The site considered here on the chromosome partitioning protein ParB from Shewanella sp. SNU WT4 posed a mixed chemical problem. Acidic side chains lay beside leucines and aromatic rings, many of them in loops, so a binder had to cover hydrophobic surface while making up for the water it displaced from polar groups.

Target sequence: MRKQYHLRNSNKGLQAWDVDNLICLTKDLEVTEHLLNDIRELDEPYWYSLEGEKPTCKSIADHIRLIEATDLSYPIILCPDGRVMDGMHRVVKAFLEGRKFLLAYRLPVLPEPDYVGVDPDDLPYE

Starting nanobody (VHH): QVQLQESGGGLVQAGGSLRLSCTTSGLRSSLSILSWFRQAPGEEREFVGAINWDSGGTDYADSVKGRFTISRDNAKNTFYLQMNSLKTEDTAVYYCAAGYKVPGYPRTDASYWGQGTQVTVSS

In silico complex, binder last:
Amino acid sequence: MRKQYHLRNSNKGLQAWDVDNLICLTKDLEVTEHLLNDIRELDEPYWYSLEGEKPTCKSIADHIRLIEATDLSYPIILCPDGRVMDGMHRVVKAFLEGRKFLLAYRLPVLPEPDYVGVDPDDLPYE
Amino acid sequence: QVQLQESGGGLVQAGGSLRLSCTTSGLRSSLSILSWFRQAPGEEREFVGAINWDSGGTDYADSVKGRFTISRDNAKNTFYLQMNSLKTEDTAVYYCAAGYKVPGYPRTDASYWGQGTQVTVSS
């Protein structure tokens, strides 16, 4: 199983959060329902932004397979500002199913990144 | 080390044109999003435009669309901001920057930055 990271560019370098550590932070949090209309990433370029993948038919099909394989009983993880840190394929699945809400943990504070300034190719993946 | 250096700033009359250059060195293949930002005095830094170095695809802020064009010269490790039909509102320090390809990014930030070059548009 390949390790996953949430990544953000910052003026101090690339910030990386180990998703397993994000999940650990949710152990004592209450799951809440969040409106899909409040998930800004649904209306923003995400996988196929200028910075992302090219929207080839194979890339689209790969994302469809990932969306279909998700389980909406697993809450997504939001940062304090309501941005998706984990679970964007679950967000899209909830949207495709016509749901108004999805389950989420909202972190009370943005945790310190596990890595800063490390090229993505140099991060540990197991 | 990753380095970015802007050049070509200066004074220009409204309606005029100016071309900025950003010379890059030390870029790894993962640093493929090359951007221009600007900051006017007392304002937050704002996105101007970006180019994906691999594909040549570009994106622009609404305020500059149709007037500004980003291009690249891979042989010189340089990318450019061609600014046409300049307005006094375009007066700012312009920064070039490099970022990683990440989902939902980079219109608001980048990982490496130049020192900036002043552009002043007089009426």

No experiments stand behind the structures or outcomes described here; all are computed predictions. Residues are numbered sequentially along each chain, not by an antibody scheme.

At the start, the binder's CDR1 met target Asp119, Pro120 and Asp122, CDR2 met target Leu50, and CDR3 covered target Tyr46 and much of the stretch from Leu7 to Leu14. Each design was made from, and compared with, the best one so far, called the template.

## Design 1: positions 52, 100 and 111

The first mutations were Asn52 to Phe in CDR2, with Tyr100 to Gln and Ser111 to Thr in CDR3. Asn52 had hydrogen-bonded to the backbone of target Leu50, Tyr100 had rested on target Leu14, Asp119 and Pro120, and Ser111 had bonded to target Asn9 and Leu14.

The design ranked far worse. It could not be placed reliably on the target, so no contacts explain the result. Losing the well-packed tyrosine ring is one plausible cause.

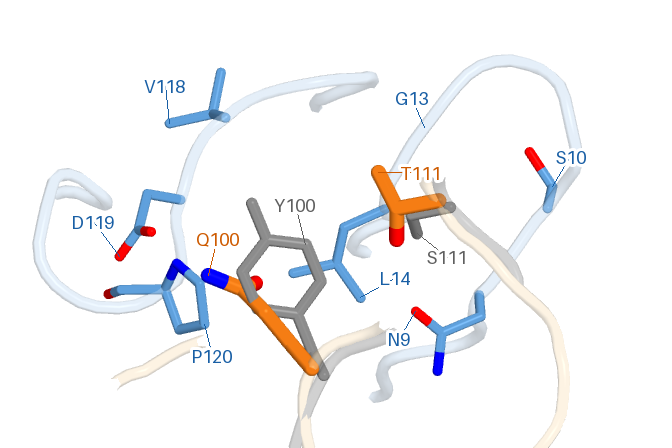
Tyr100 to Gln and Ser111 to Thr, overlaid on the template's pose near target Asn9, Leu14 and Asp119, with old side chains gray, new ones orange and target residues blue. Each close-up shows one of several predicted models, with close polar atoms joined by dashes; some don't hold up in repeat predictions, and the text doesn't count them.

## Design 2: positions 108 and 109

In CDR3, Thr108 to Glu was paired with Asp109 to Gly. Thr108 had made no lasting contact, while Asp109 had leaned on target Ser10.

Predicted binding was improved, and both mutations entered the template. The new residues only grazed target Asn9, Ser10 and Asn11. Elsewhere, binder Asn52 gained a hydrogen bond to target Glu53 and binder Pro103 reached target Trp47, while binder Ser111 and Trp113 lost contacts. Glycine may have let the loop settle differently, though neither mutation was tested alone.

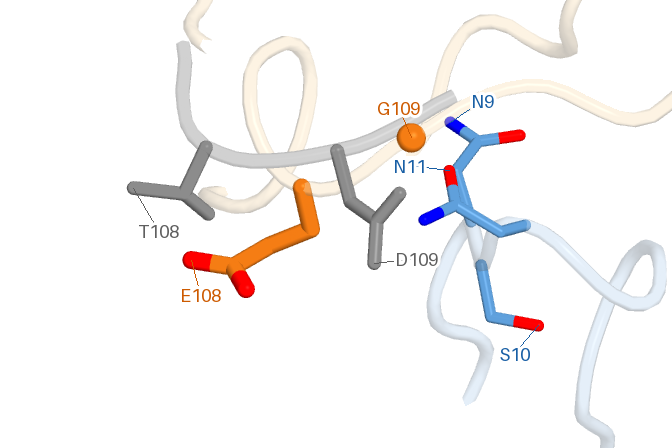
Asp109 to Gly and Thr108 to Glu beside target Asn9, Ser10 and Asn11.

## Design 3: positions 53, 99 and 103

Trp53 to Arg in CDR2 accompanied Gly99 to Ser and Pro103 to Tyr in CDR3. Trp53 had lacked a stable partner, Gly99 had brushed target Asn9, and Pro103 had lain against target Tyr46 and Trp47.

This combination ranked better and became the template. Each new residue kept its predecessor's contact pattern, while binder Ser30 gained contact with target Pro120 and binder Asn52 lost its bond to target Glu53. Tyrosine plausibly offered the two aromatic rings more surface, but the credit belongs to the set.

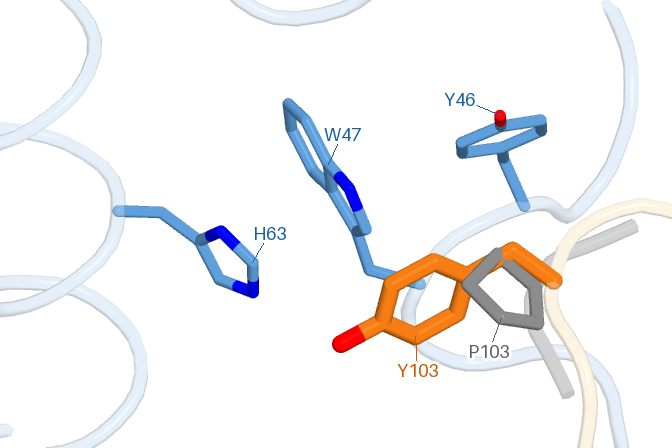
Pro103 to Tyr with target Tyr46, Trp47 and His63.

## Design 4: positions 55, 103 and 105

Next came Ser55 to Thr in CDR2, plus Tyr103 to Trp and Tyr105 to Asn in CDR3. Tyr103 had covered target Tyr46 and Trp47; Ser55 and Tyr105 had skimmed target Glu53 and Arg83, respectively.

The mutations were predicted to diminish binding greatly. Trp103 additionally reached target His63 and His89, but hydrogen bonds from binder Thr58 to target Glu51 and from binder Tyr100 to target Asp119 disappeared. The larger ring may have gained surface at the expense of alignment elsewhere.

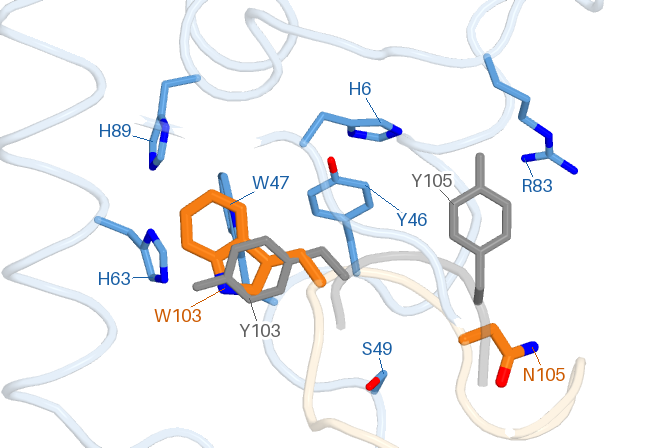
Tyr103 to Trp and Tyr105 to Asn among target Tyr46, Trp47, His63, Arg83 and His89.

## Design 5: positions 57, 108 and 109

This design combined Gly57 to Tyr in CDR2 with Glu108 to Asp and Gly109 to Tyr. Gly57 had lightly touched the target loop from Leu50 to Glu53, and the other two had grazed target Asn9.

It was predicted to bind far worse. Tyr57 pressed against that loop, Tyr109 met target Asn9, and Asp108 had no steady partner. Binder Thr58 lost its backbone bond to target Glu51, suggesting that rings in place of glycines obstructed a close approach.

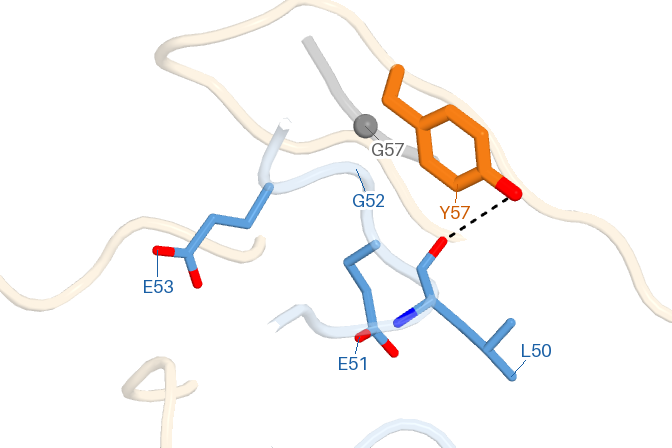
Gly57 to Tyr along the target loop from Leu50 to Glu53.

## Design 6: positions 105, 108 and 109

Three CDR3 mutations came together: Tyr105 to Ser, Glu108 to Asp and Gly109 to Asp. The old residues had made only glancing contacts, the first with target Arg83 and the others around target Asn9.

Predicted binding was reduced. Asp109 rested on target Ser10, as at the start, while Ser105 brushed target Pro45. Binder Asp59 also came close to target Glu51, and repulsion between these acids may have contributed, along with the loss of glycine.

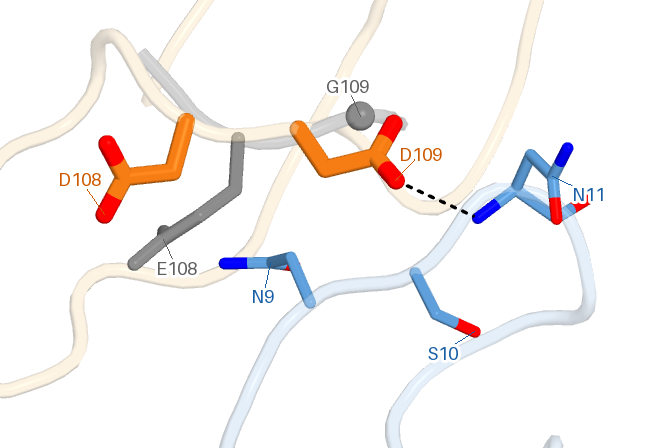
Gly109 to Asp and Glu108 to Asp near target Asn9, Ser10 and Asn11.

## Design 7: positions 55, 100 and 111

Ser55 to Arg was joined by Tyr100 to Trp and Ser111 to Ile. Both serines had been marginal contacts, whereas Tyr100 had lain on target Leu14 and Pro120 and hydrogen-bonded to target Asn9 and Asp119.

The result ranked far worse, and the binder shifted on the target. Arg55 found bonds to target Lys54 and Ser59, Trp100 moved onto target Leu7, Pro120 and Asp121, and Ile111 met target Leu14 and Asp119. These contacts apparently could not compensate for dislodging binder Arg28 and Ser30 from target Asp119.

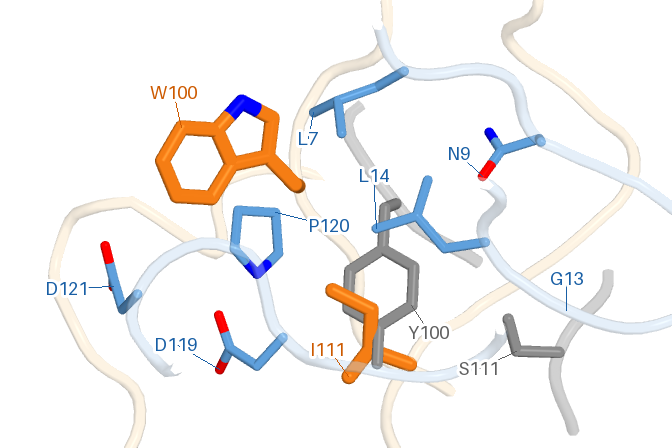
Tyr100 to Trp and Ser111 to Ile with target Leu7, Leu14, Asp119 and Pro120.

## Design 8: position 105

Tyr105 to Lys was tested alone. This CDR3 tyrosine had scarcely reached target Arg83.

The mutation was predicted to boost binding and was carried forward. Lys105 settled against target Pro45, with no salt bridge of its own. Its flexible hydrocarbon stem probably fitted the proline better than a rigid ring could, and reached farther than the asparagine and serine tried earlier.

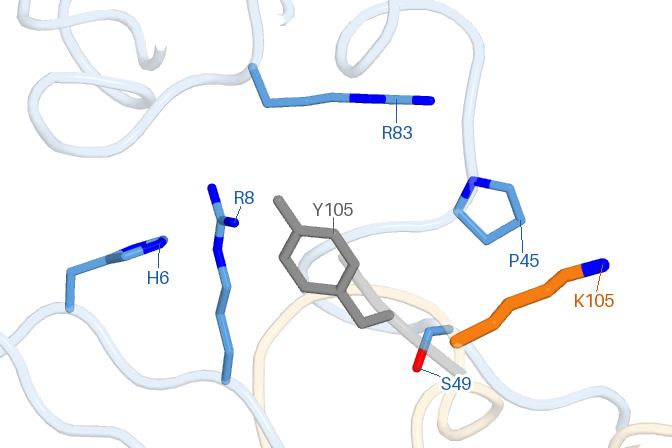
Tyr105 to Lys near target Pro45, Ser49 and Arg83.

## Design 9: positions 57 and 104

Two glycines were mutated, Gly57 to Leu and Gly104 to Asn. Gly57 had skirted the target's Leu50 loop, while the backbone of Gly104 in CDR3 had hydrogen-bonded to target Tyr46 and Ser49.

Predicted binding was sharply reduced. The binder changed position, Asn104 kept neither bond, and Leu57 merely brushed target Leu50. CDR2 also lost its bonds to target Glu51 and Glu53. Glycine permits tight approaches and unusual backbone angles, which one or both positions may have required.

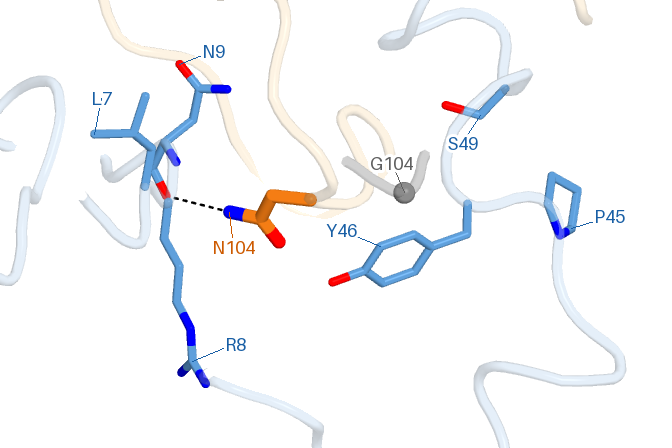
Gly104 to Asn beside target Pro45, Tyr46 and Ser49.

## Design 10: positions 57, 103 and 109

Here the mutations were Gly57 to Ser, Tyr103 to Pro and Gly109 to Glu. The glycines had touched the target only lightly, and Tyr103 had engaged target Tyr46 and Trp47.

Together they were predicted to impair binding severely. Pro103 retained only target Tyr46, Glu109 met target Asn9, and Ser57 grazed target Leu50. Hydrogen bonds to target Ser49, Glu51 and Glu53 vanished, so both reduced aromatic contact and disturbed loops were plausible causes.

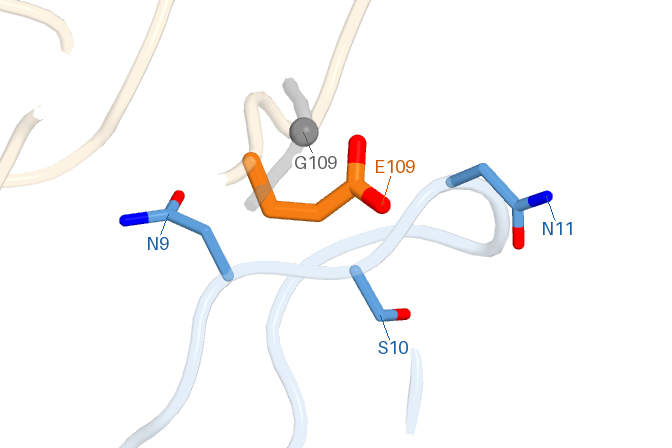
Gly109 to Glu facing target Asn9, Ser10 and Asn11.

## Design 11: position 109

The sole mutation was Gly109 to Arg, where glycine had hovered at the edge of target Asn9, Ser10 and Asn11.

This design ranked far worse. Arg109 lay against target Asn9, but binder Gly104 lost its bond to target Ser49 and binder Pro106 left target Leu50. Accommodating a side chain here seems to have disturbed the preceding stretch of CDR3.

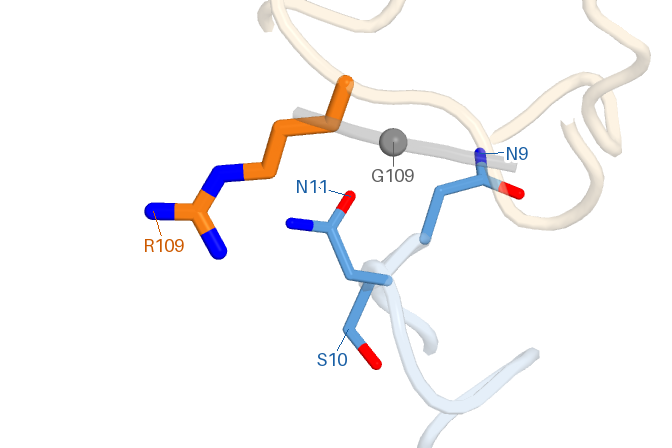
Gly109 to Arg next to target Asn9, Ser10 and Asn11.

## Design 12: position 28

Arg28 to His altered CDR1, where the arginine had formed salt bridges with both target Asp119 and Asp122.

The variant was predicted to bind much worse. His28 offered only a hydrogen bond to target Asp119. Being shorter and mostly uncharged at neutral pH, histidine was probably unable to satisfy the pair of acids.

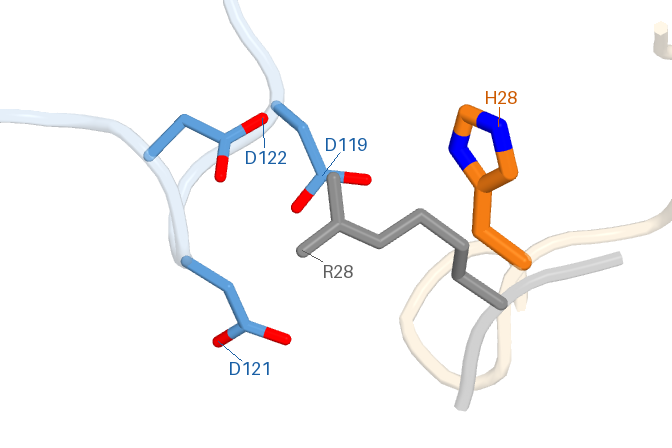
Arg28 to His with target Asp119, Asp121 and Asp122.

## Design 13: position 106

Pro106 to Tyr replaced a CDR3 residue that had rested on target Leu50.

Predicted binding was greatly reduced. Tyr106 kept that contact and added a hydrogen bond to the backbone of target Ser49. However, binder Gly104 lost its own bond to that serine, and binder Ser55 lost its bond to target Glu53. Proline's compact, constrained ring may have held the loop in a useful shape.

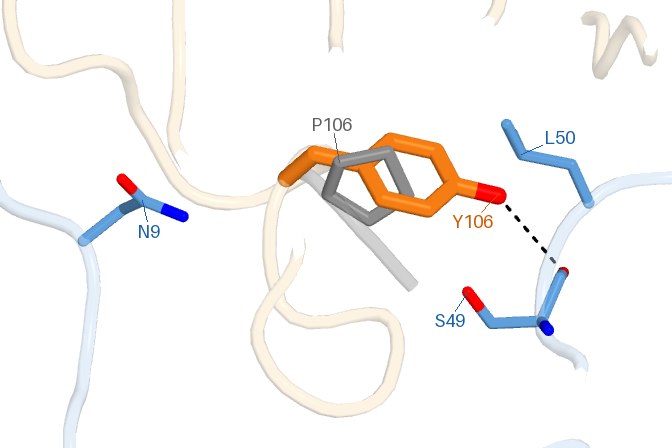
Pro106 to Tyr near target Asn9, Ser49 and Leu50.

## Design 14: positions 28 and 52

Arg28 to Lys was combined with Asn52 to Phe. The arginine had bridged target Asp119 and Asp122, and the asparagine had contacted target Leu50.

The pair ranked far worse. Lys28 bridged only to target Asp122. Phe52 stayed on target Leu50, but CDR2 lost its bonds to target Glu51 and Glu53. Either the missing salt bridge or the added bulk could have been responsible.

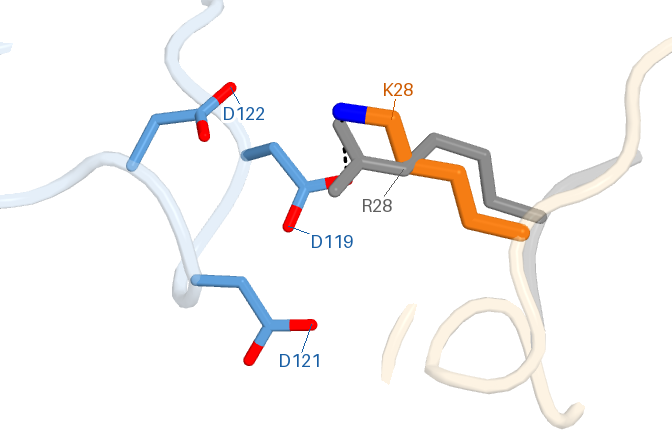
Arg28 to Lys beside target Asp119, Asp121 and Asp122.

## Design 15: positions 28, 55 and 103

Arg28 to Lys was now accompanied by Ser55 to Gly and Tyr103 to Gly. The old residues had engaged, respectively, the target's two aspartates, its Glu53, and its Tyr46 and Trp47.

These mutations were predicted to diminish binding steeply. Lys28 paired only with target Asp119, Gly55 had no lasting contact, and Gly103 hardly reached target Tyr46. All three losses may have mattered. In both lysine designs, the amine engaged one acid where arginine's broad guanidinium group had spanned two.

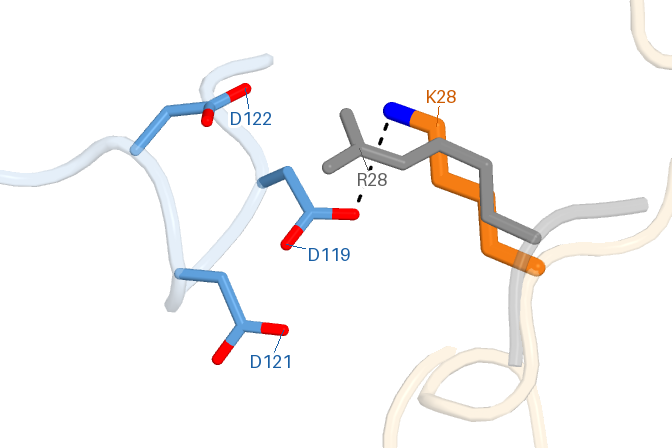
Arg28 to Lys opposite target Asp119, Asp121 and Asp122.

## Design 16: position 109

Gly109 to Phe put an aromatic ring where glycine had skimmed target Asn9, Ser10 and Asn11.

The design was predicted to bind far worse. Phe109 covered all three residues, yet binder Ser55 and Pro106 lost their holds on target Glu53 and Leu50, and binder Asp59 approached target Glu51. As with arginine, local packing apparently cost a better fit elsewhere.

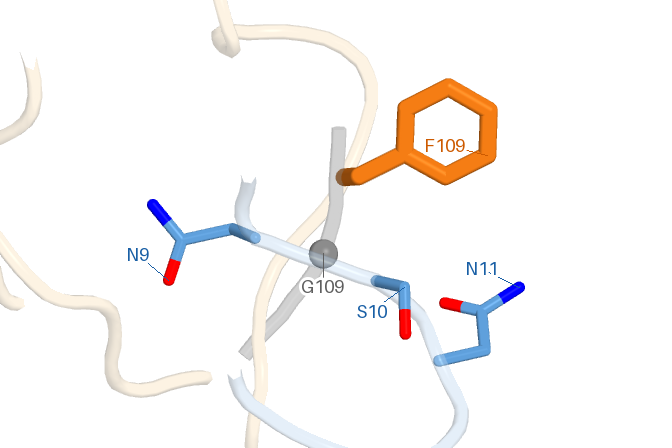
Gly109 to Phe with target Asn9, Ser10 and Asn11.

## Design 17: position 59

Asp59 to Lys reversed the charge of a CDR2 residue that had just brushed target Leu50.

The reversal was predicted to impair binding greatly. Lys59 lay against target Leu50, but binder Pro106 lost its contact there, and bonds to target Ser49 and Glu53 disappeared. Despite a charge suited to the nearby glutamates, lysine may have crowded CDR3 off the leucine.

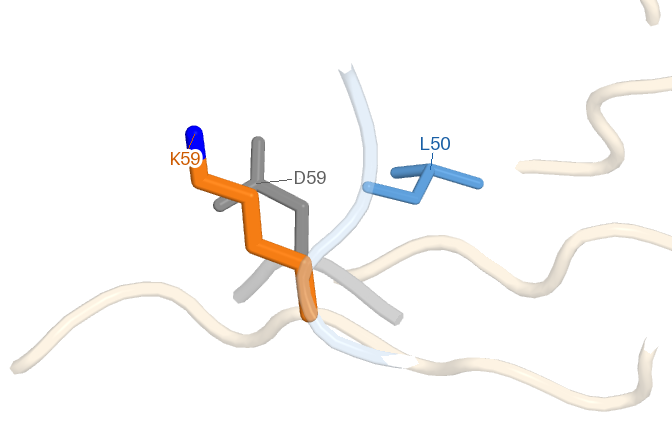
Asp59 to Lys beside target Leu50.

## The final design and its lessons

Design 8 was the best overall and ranked far better than the start, with a confidently predicted interface. It carried Trp53 to Arg, Gly99 to Ser, Pro103 to Tyr, Tyr105 to Lys, Thr108 to Glu and Asp109 to Gly.

Final sequence: QVQLQESGGGLVQAGGSLRLSCTTSGLRSSLSILSWFRQAPGEEREFVGAINRDSGGTDYADSVKGRFTISRDNAKNTFYLQMNSLKTEDTAVYYCAASYKVYGKPREGASYWGQGTQVTVSS

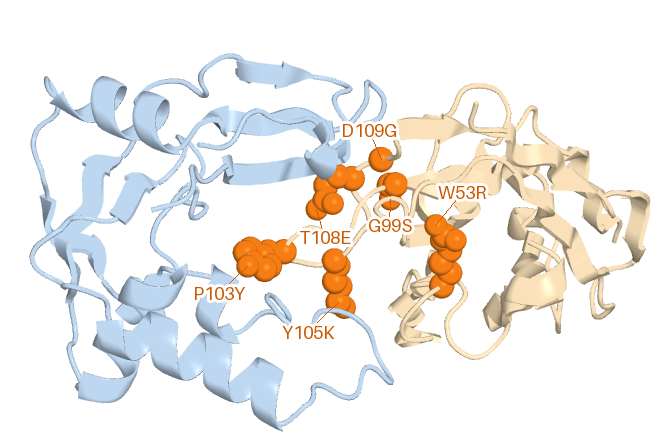
The final complex, with the target pale blue, the binder pale orange and mutated side chains as orange spheres.

The predictions favored arginine at binder position 28 to span target Asp119 and Asp122, and tyrosine at 100 to cover target Leu14 and Pro120 while bonding to Asp119. Along CDR3 they favored Tyr103 against target Tyr46 and Trp47, Lys105 against target Pro45, and Pro106 against target Leu50. Of the retained mutations, only Lys105 was shown to help the prediction by itself.

They also favored glycine at binder position 109 and, on evidence from combined mutations only, at 57 and 104. The hydrogen bonds to preserve joined binder Ser55 to target Glu53, binder Thr58 to target Glu51, and binder Gly104 to target Tyr46 and Ser49. The modelled changes to avoid were shortening the side chain at 28 and adding bulk that won local contacts while breaking this network.